User: The target is an HTH LytTR-type domain-containing protein from Bacteroidota: MLSINDPNFKNQADLMNIFYLHKESHQTWIVFFDNENNSQQCVSIPDSLNDWERQLPEFWRINESYLINPAIIYRFYPAEMPHFPLPLVELISGRVLAVSRKKTKAILQKWNRVQKSLIS

The starting binder is a nanobody: QVQLQESGGGLVQPGGSLRLSCAASGFPSFLYTMSWVRQAPGEGREWVSSIRGARGDTYYADSVKGRFTIARDNVKNTLYLLMDSLKSDDTAVYYCARGRLLGSEFDSWGQGTQVTVSS

Here is the predicted structure of the unmutated complex.
């Protein structure tokens, strides 16, 4: 059973190989790149999204069900009334996820930091 | 084990072209910010170019903008720097570096490849 201290995640940099974590059917799932098999893996885990969120401060908790690595975000859509009352995140897979009302302020702050990255 | 190996350096005349490669292993490069950094003799390291995240947004220092192109092949897990219109000021050791997506620091470096531009 994979956990935060699993030997597959031997240091903090290895944790950045995670694509995202999500909650489904009362289980927490982790989707990550397995360097040994050069492939994507998906496994259930015993720890909650809240536990993982604390260990992955660079990841975005966009709603109660998703903790995502911002590296896989293809496009970010700010809320735009009346058609998009919540911000949307489009992943490189083409999947579109909504940012919950409770998470909107925090995610907008994280997005602003992305815009400032590599500005000299 | 994270490894970065540069290649493709050499001696080239002013106005010439060169392609550098950086083979990455032990991590999927598209989840990181991958960069080229150069160091001329007796000088500090100078950032040259970066490609960030799976979308692959590219960034260039003003000194190389329009002459250099950074690229990435996700299948080969390899980073490239295509250098055109080379000048003597481009003479340096070129390093491939890995950084966190949103960080300003690099956590892994290659050994470097020498580029020399002289007549």
């Amino acid at each position: 059973m994979l956990s935060i201290n699993d030997p597959n995640f031997k240091n903090q940099a290895d944790l950045m190989n995670i694509f995202y974590l999500h909650k489904e059917s009362h289980q927490t799932w982790i989707v990550f790149f397995d360097n040994e098999n050069n492939s994507q893996q998906c496994v259930s885990i015993p720890d909650s999204l809240n536990d993982w969120e604390r260990q992955l401060p660079e990841f975005w908790r966009i709603n109660e069900s998703y903790l995502i690595n911002p590296a896989i975000i293809y496009r970010f859509y700010p809320a735009e009334m009346p058609h998009f009352p919540l911000p949307l995140v489009e992943l490189i897979s083409g999947r579109v996820l909504a940012v919950s009302r409770k998470k909107t302020k925090a995610i907008l702050q994280k997005w602003n930091r992305v815009q400032k990255s590599l500005i000299s | 084990q994270v490894q970065l190996q540069e290649s493709g350096g050499g001696l080239v005349q002013p106005g010439g072209s060169l392609r550098l490669s950086c083979a990455a292993s032990g991590f999927p490069s598209f989840l990181y910010t991958m960069s080229w950094v150069r160091q001329a003799p007796g000088e500090g390291r100078e950032w040259v170019s970066s490609i960030r995240g799976a979308r692959g947004d590219t960034y260039y220092a003003d000194s190389v903008k329009g002459r250099f192109t950074i690229a990435r092949d996700n299948v080969k897990n390899t980073l490239y720097l295509l250098m055109d219109s080379l000048k003597s000021d481009d003479t340096a050791v070129y390093y491939c570096a890995r950084g966190r997506l949103l960080g300003s620091e690099f956590d892994s470096w290659g050994q470097g490849t020498q580029v020399t531009v002289s007549s």

Where do they meet?

Advisor: The binder's CDR1 loop lies against target Met16, Asn17 and Phe19, while CDR2 and CDR3 reach the target's Pro70 to Tyr74 stretch and the helix carrying Val114 and Leu118. Numbering is sequential along each chain. All structures and binding outcomes here come from computed models, not measurements.

User: With the starting design as the template, what does Leu31 to Asn do?

Advisor: This CDR1 leucine rests against target Asn17, Phe19 and Ala71. The predicted effect is strongly negative. No reliable binding pose emerges, probably because a polar amide replaces the hydrophobic packing poorly.

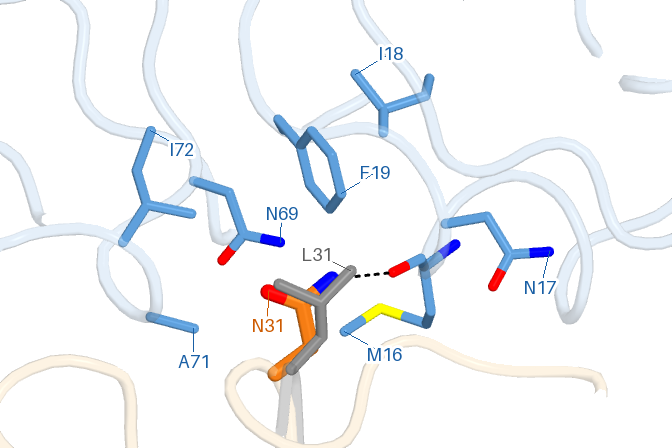
Leu31 to Asn, with the old side chain gray, the new one orange, and target residues including Asn17, Phe19 and Ala71 blue. These views use one predicted model apiece and draw its polar contacts as dashes; a bond that most other predictions lack is treated as absent in the text.

User: And Arg98 to Lys, in CDR3?

Advisor: Arg98 only grazes target Ala13. The candidate is a poorer predicted binder, with no dependable pose. The charge is conserved, and so slight a contact doesn't explain the loss.

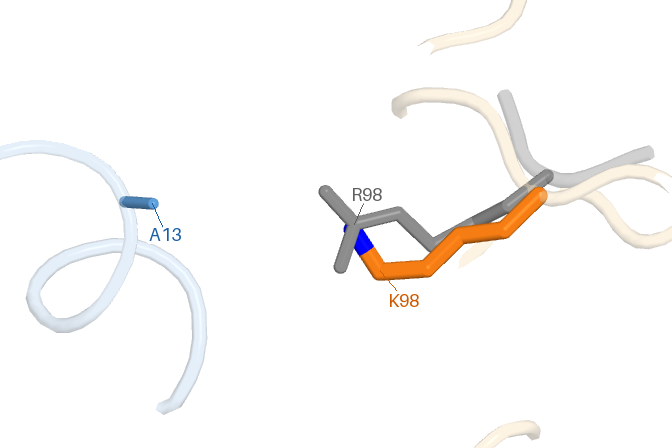
Arg98 to Lys beside target Ala13.

User: What about Arg52 to Asn, in CDR2?

Advisor: Arg52 hydrogen-bonds to target Ser117. The mutation is predicted to impair binding severely. The binder's placement becomes uncertain, and asparagine may be too short to reach that helix.

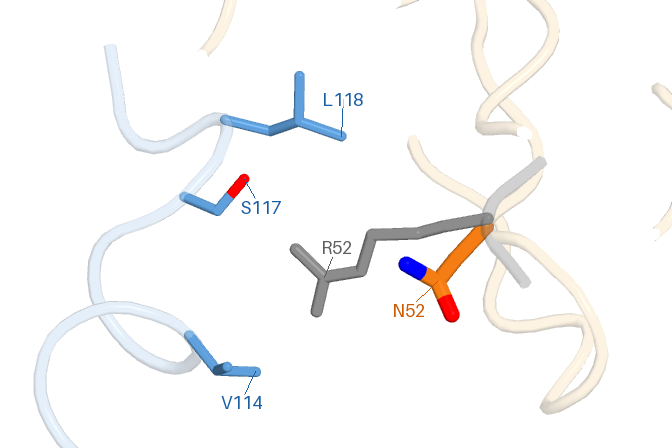
Arg52 to Asn, overlaid on the earlier pose, near target Ser117.

User: Ser50 to Ile together with Ala54 to Trp?

Advisor: In CDR2, Ser50 brushes target Leu118, while Ala54 touches target Ile92 and shares a backbone hydrogen bond with target Ala71. This is a far poorer predicted binder, lacking a convincing pose. The added bulk may crowd the interface, though neither mutation can be singled out.

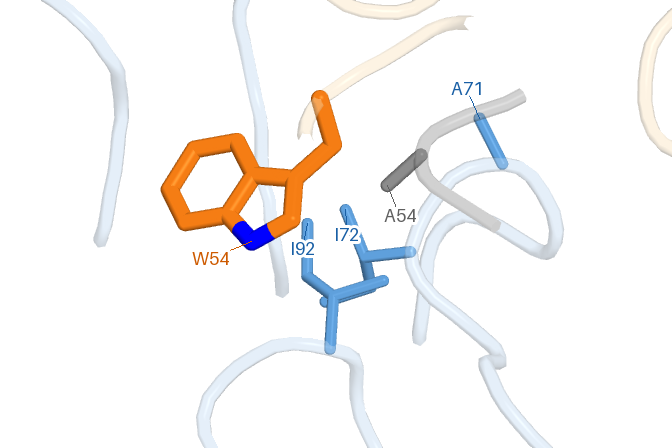
Ala54 to Trp near target Ala71, Ile72 and Ile92.

User: How does Tyr59 to Val fare?

Advisor: This CDR2 tyrosine leans on target Leu118. The predicted effect is positive, and the candidate becomes the template. Valine keeps the contact, binder Asp57 joins it, and binder Arg55 reaches target Trp111, although hydrogen bonds to the backbones of target Ala13 and Tyr74 disappear. A smaller hydrophobic side chain may let the loop settle against the helix.

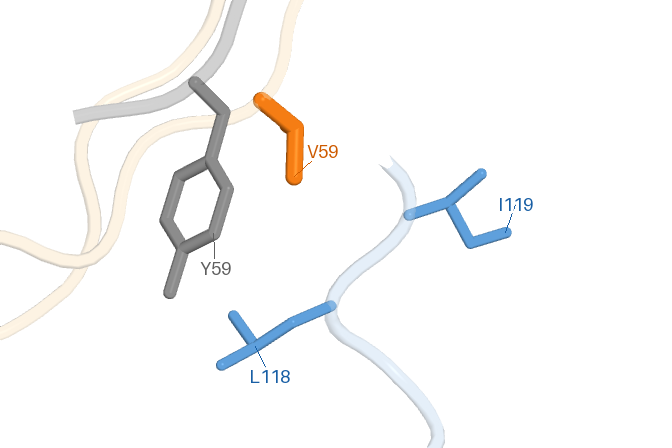
Tyr59 to Val beside target Leu118 and Ile119.

User: Leu101 to Tyr, in CDR3?

Advisor: Leu101 covers target Pro70 and Ala71. Tyrosine is predicted to improve binding and is carried forward. It covers the same pair, perhaps helped by a flat ring that suits proline. Binder Leu102 also gains target Pro70, while binder Leu31 loses target Ala71.

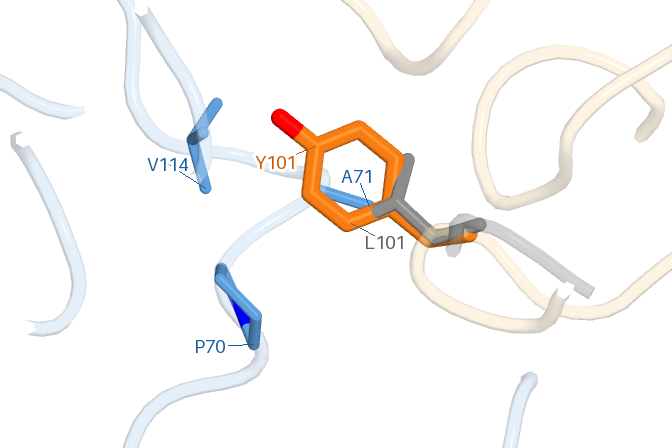
Leu101 to Tyr with target Pro70, Ala71 and Val114.

User: What about Tyr101 to Lys?

Advisor: Tyr101 sits on target Pro70 and Ala71. Lysine makes a much poorer predicted binder, with no trustworthy pose. Leucine and tyrosine both offer this nonpolar patch a hydrophobic surface, whereas a charge is probably costly to bury.

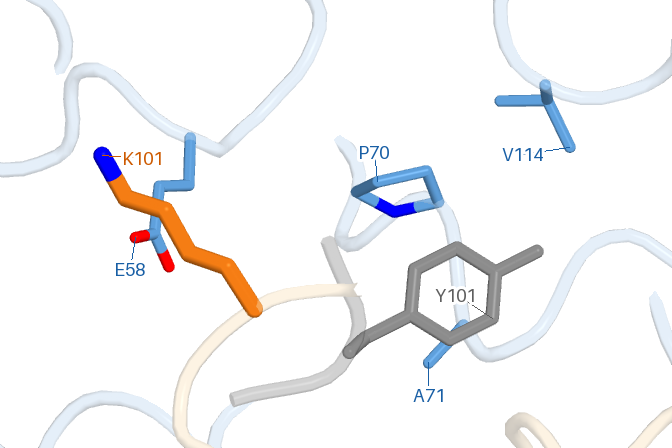
Tyr101 to Lys, overlaid on the earlier pose, near target Glu58, Pro70 and Ala71.

User: And Leu31 to His?

Advisor: Leu31 now contacts target Asn17 and Phe19. Binding is predicted to be greatly impaired, and the pose is unresolved. Histidine, like asparagine, may be too polar and differently shaped for this spot.

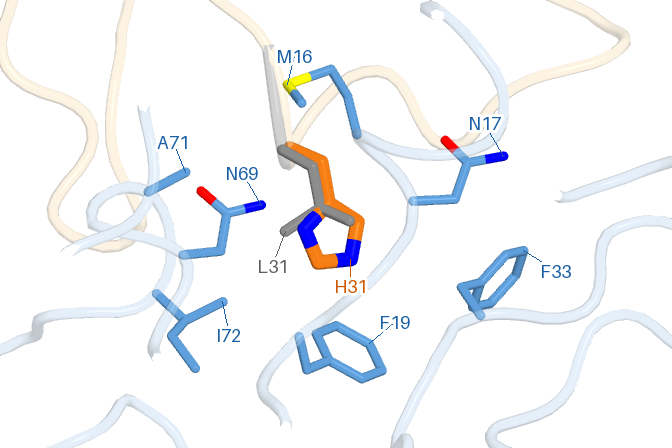
Leu31 to His, overlaid on the earlier pose, near target Asn17 and Phe19.

User: Tyr32 to Phe with Arg55 to Glu?

Advisor: In CDR1, Tyr32 touches target Met16 and hydrogen-bonds to target Asn17; in CDR2, Arg55 lies along target Tyr74 and Trp111. The predicted effect is sharply negative, leaving no clear pose. The missing hydroxyl, the reversed charge or both could be responsible.

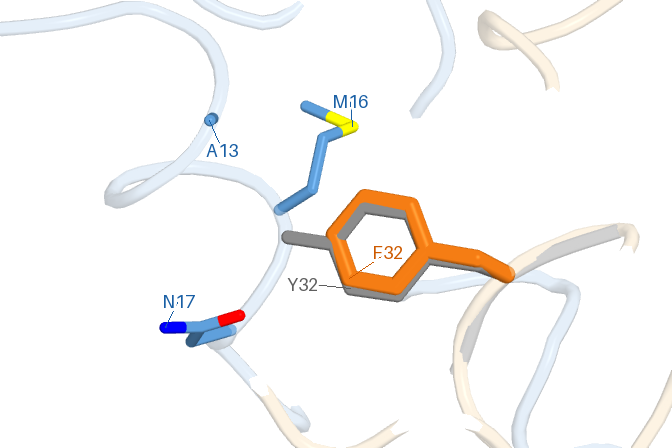
Tyr32 to Phe, overlaid on the earlier pose, near target Met16 and Asn17.

User: What does Tyr32 to His do?

Advisor: Tyr32 again starts against target Met16 and Asn17. Histidine is predicted to impair binding, despite keeping both the packing and the hydrogen bond. Binder Phe30 and Ala54 gain target Ile92 and Ile72 respectively, while binder Leu102 loses target Pro70. These shifts offer no clear explanation, though the smaller ring may bury less surface.

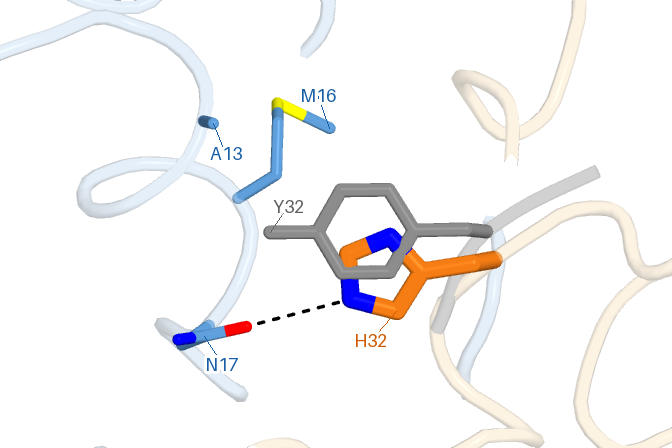
Tyr32 to His beside target Ala13, Met16 and Asn17.

User: Arg55 to Phe with Val59 to Leu?

Advisor: Arg55 contacts target Tyr74 and Trp111, and Val59 contacts target Leu118. The candidate is a better predicted binder and becomes the template. Phe55 meets target Trp111 and forms a backbone hydrogen bond with target Ile73, while Leu59 stays on target Leu118.

Binder Arg52 gains a hydrogen bond to the backbone of target Val114, and binder Phe30 and Ala54 reach target Ile92 and Ile72 respectively. CDR3 gives up some packing against target Glu58 and Pro70. A closer hydrophobic fit is plausible, but the credit belongs to the pair.

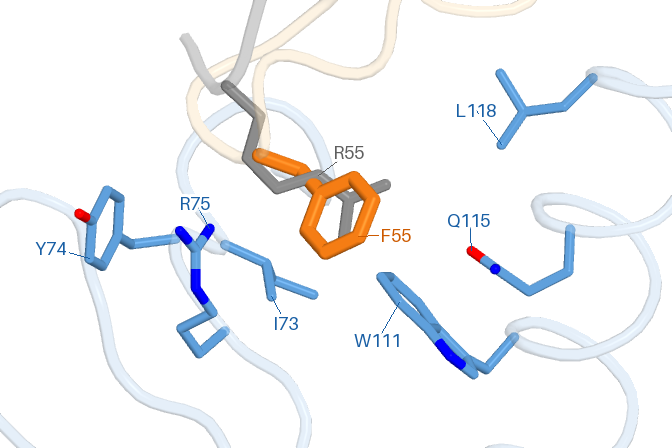
Arg55 to Phe near target Ile73, Tyr74 and Trp111.

User: How about Leu102 to Val?

Advisor: This CDR3 leucine presses on target Val114. The mutation is predicted to impair binding badly, and no reliable pose remains. Valine is still hydrophobic but probably lacks the reach.

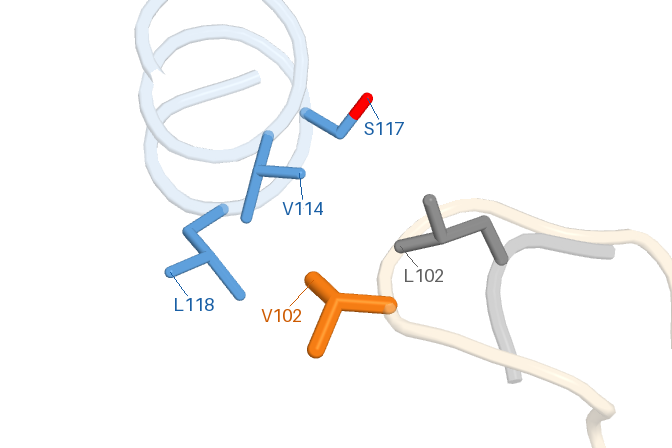
Leu102 to Val near target Val114, Ser117 and Leu118.

User: Asp57 to Glu, in CDR2?

Advisor: Asp57 rests against target Leu118. The predicted effect is negative. Glutamate loses that contact and only skims target Val114 and Gln115, suggesting that the longer side chain fits less well.

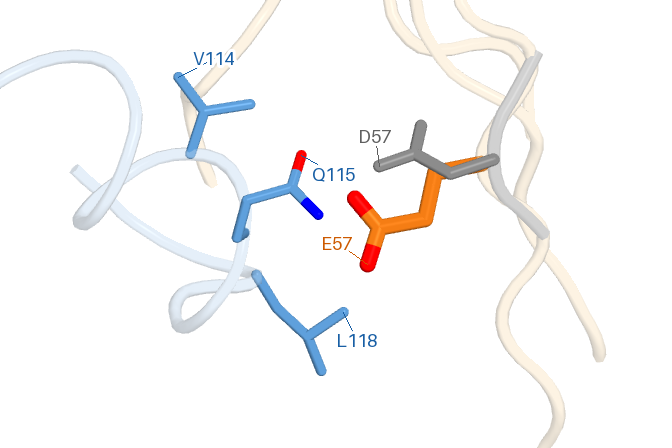
Asp57 to Glu with target Val114, Gln115 and Leu118.

User: And Gly26 to Asn, in CDR1?

Advisor: Gly26 lightly touches target Phe33 and Asn35. Predicted binding is essentially unchanged, so the template keeps glycine. Asparagine makes the same faint contacts, probably because this position lies at the rim.

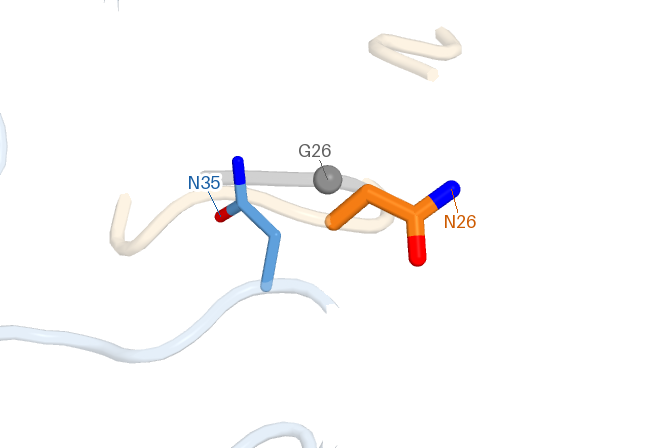
Gly26 to Asn beside target Asn35.

User: Phe55 to Arg with Asp57 to Pro?

Advisor: Phe55 engages target Ile73 and Trp111, and Asp57 touches target Leu118. The result is a far poorer predicted binder. Arg55 packs against target Tyr74 and hydrogen-bonds to its backbone, while Pro57 meets target Val114. Binder Arg52 loses its bond to target Ser117, and binder Ala54 leaves target Ile72 and Ile92. Earlier templates tolerate Arg55, so proline may be distorting the loop, but its effect isn't isolated.

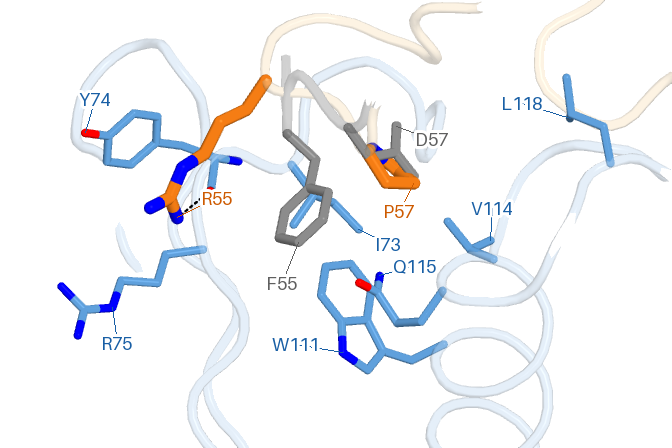
Phe55 to Arg and Asp57 to Pro near target Tyr74, Trp111, Val114 and Leu118.

User: What does Gly53 to Ser do?

Advisor: This CDR2 glycine just reaches target Ala71. The predicted effect is strongly negative. Serine keeps that marginal contact, and binder Phe55 gains packing against target Ile73 and Val114. However, binder Ala54 trades packing against target Ile72 and Ile92 for Ala71, and binder Arg52 loses its bond to target Val114. The loop's shape may depend on glycine.

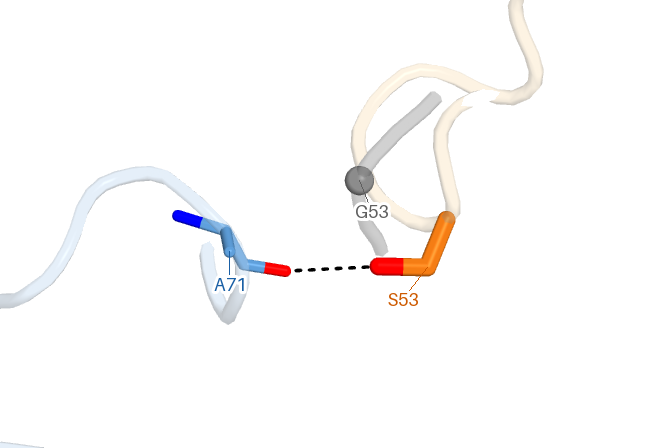
Gly53 to Ser beside target Ala71.

User: Leu31 to Gly?

Advisor: Leu31 nestles against target Asn17 and Phe19. Glycine is predicted to impair binding heavily, with no settled pose. Together with asparagine and histidine, it suggests a need for hydrophobic bulk here.

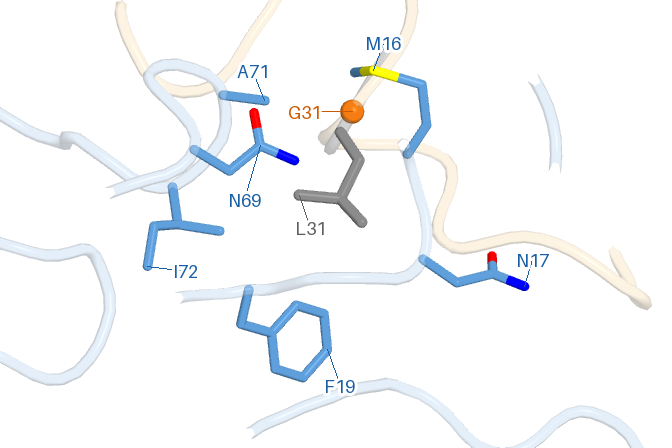
Leu31 to Gly near target Asn17, Phe19 and Ala71.

User: And Gly53 to Leu?

Advisor: Gly53 has only its glancing contact with target Ala71. This candidate is a much poorer predicted binder and cannot be placed reliably. As with serine, a side chain may crowd the site or strain the backbone.

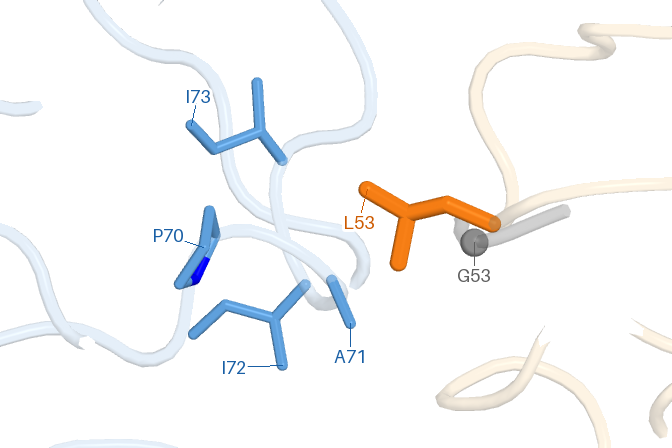
Gly53 to Leu, overlaid on the earlier pose, near target Pro70 through Ile73.

User: What about Phe55 to Thr?

Advisor: Phe55 lies against target Trp111, its backbone bonded to target Ile73. The predicted effect is very negative, and the pose becomes uncertain. Phenylalanine and arginine can both reach the tryptophan, whereas short, branched threonine probably cannot.

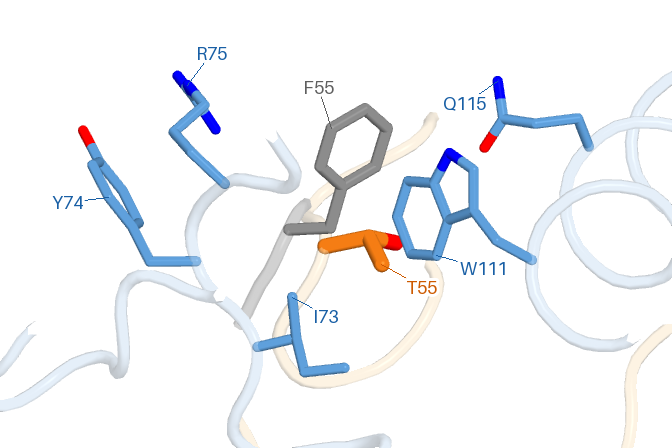
Phe55 to Thr, overlaid on the earlier pose, near target Ile73 and Trp111.

User: Which design comes out best overall?

Advisor: The template carrying Arg55 to Phe, Tyr59 to Leu and Leu101 to Tyr is a far better predicted binder than the start, with a confidently modeled interface. Its sequence is: QVQLQESGGGLVQPGGSLRLSCAASGFPSFLYTMSWVRQAPGEGREWVSSIRGAFGDTLYADSVKGRFTIARDNVKNTLYLLMDSLKSDDTAVYYCARGRYLGSEFDSWGQGTQVTVSS

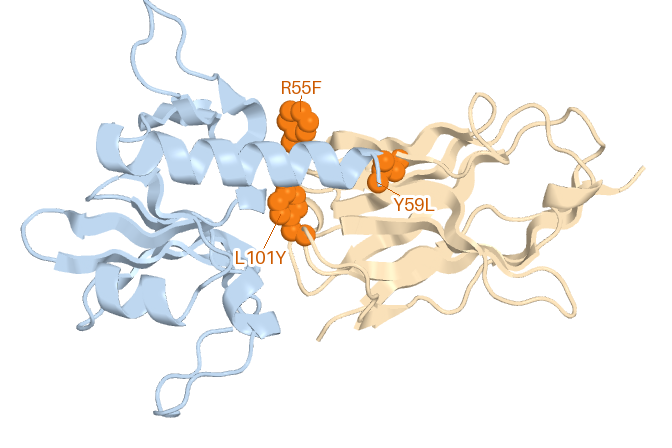
The final complex, with the target pale blue, the binder pale orange and side chains that differ from the start as orange spheres.

User: So what does this target want from a binder?

Advisor: The predictions favor hydrophobic packing from all three loops. In CDR1, that means Phe30 and Leu31 against target Phe19, with Tyr32 on target Met16 and Asn17. In CDR2, they favor glycine at 53, a small Ala54 and an aromatic Phe55, which together bring the backbone alongside target Ala71 and Ile73 and a ring against target Trp111. Binder Asp57 and an aliphatic residue at 59 meet target Leu118. In CDR3, Tyr101 covers target Pro70 and Ala71, and Leu102 reaches target Val114.

Long polar side chains complete the modeled interface: binder Arg52 hydrogen-bonds to target Val114 and Ser117, and binder Arg100 forms a salt bridge with target Glu58.

On the binder, the predictions argue against polar residues or glycine at 31, lysine at 101, a side chain at 53, and shorter residues at 52, 55 or 102. Even mild substitutions such as His32, Glu57 and Lys98 are predicted to impair binding.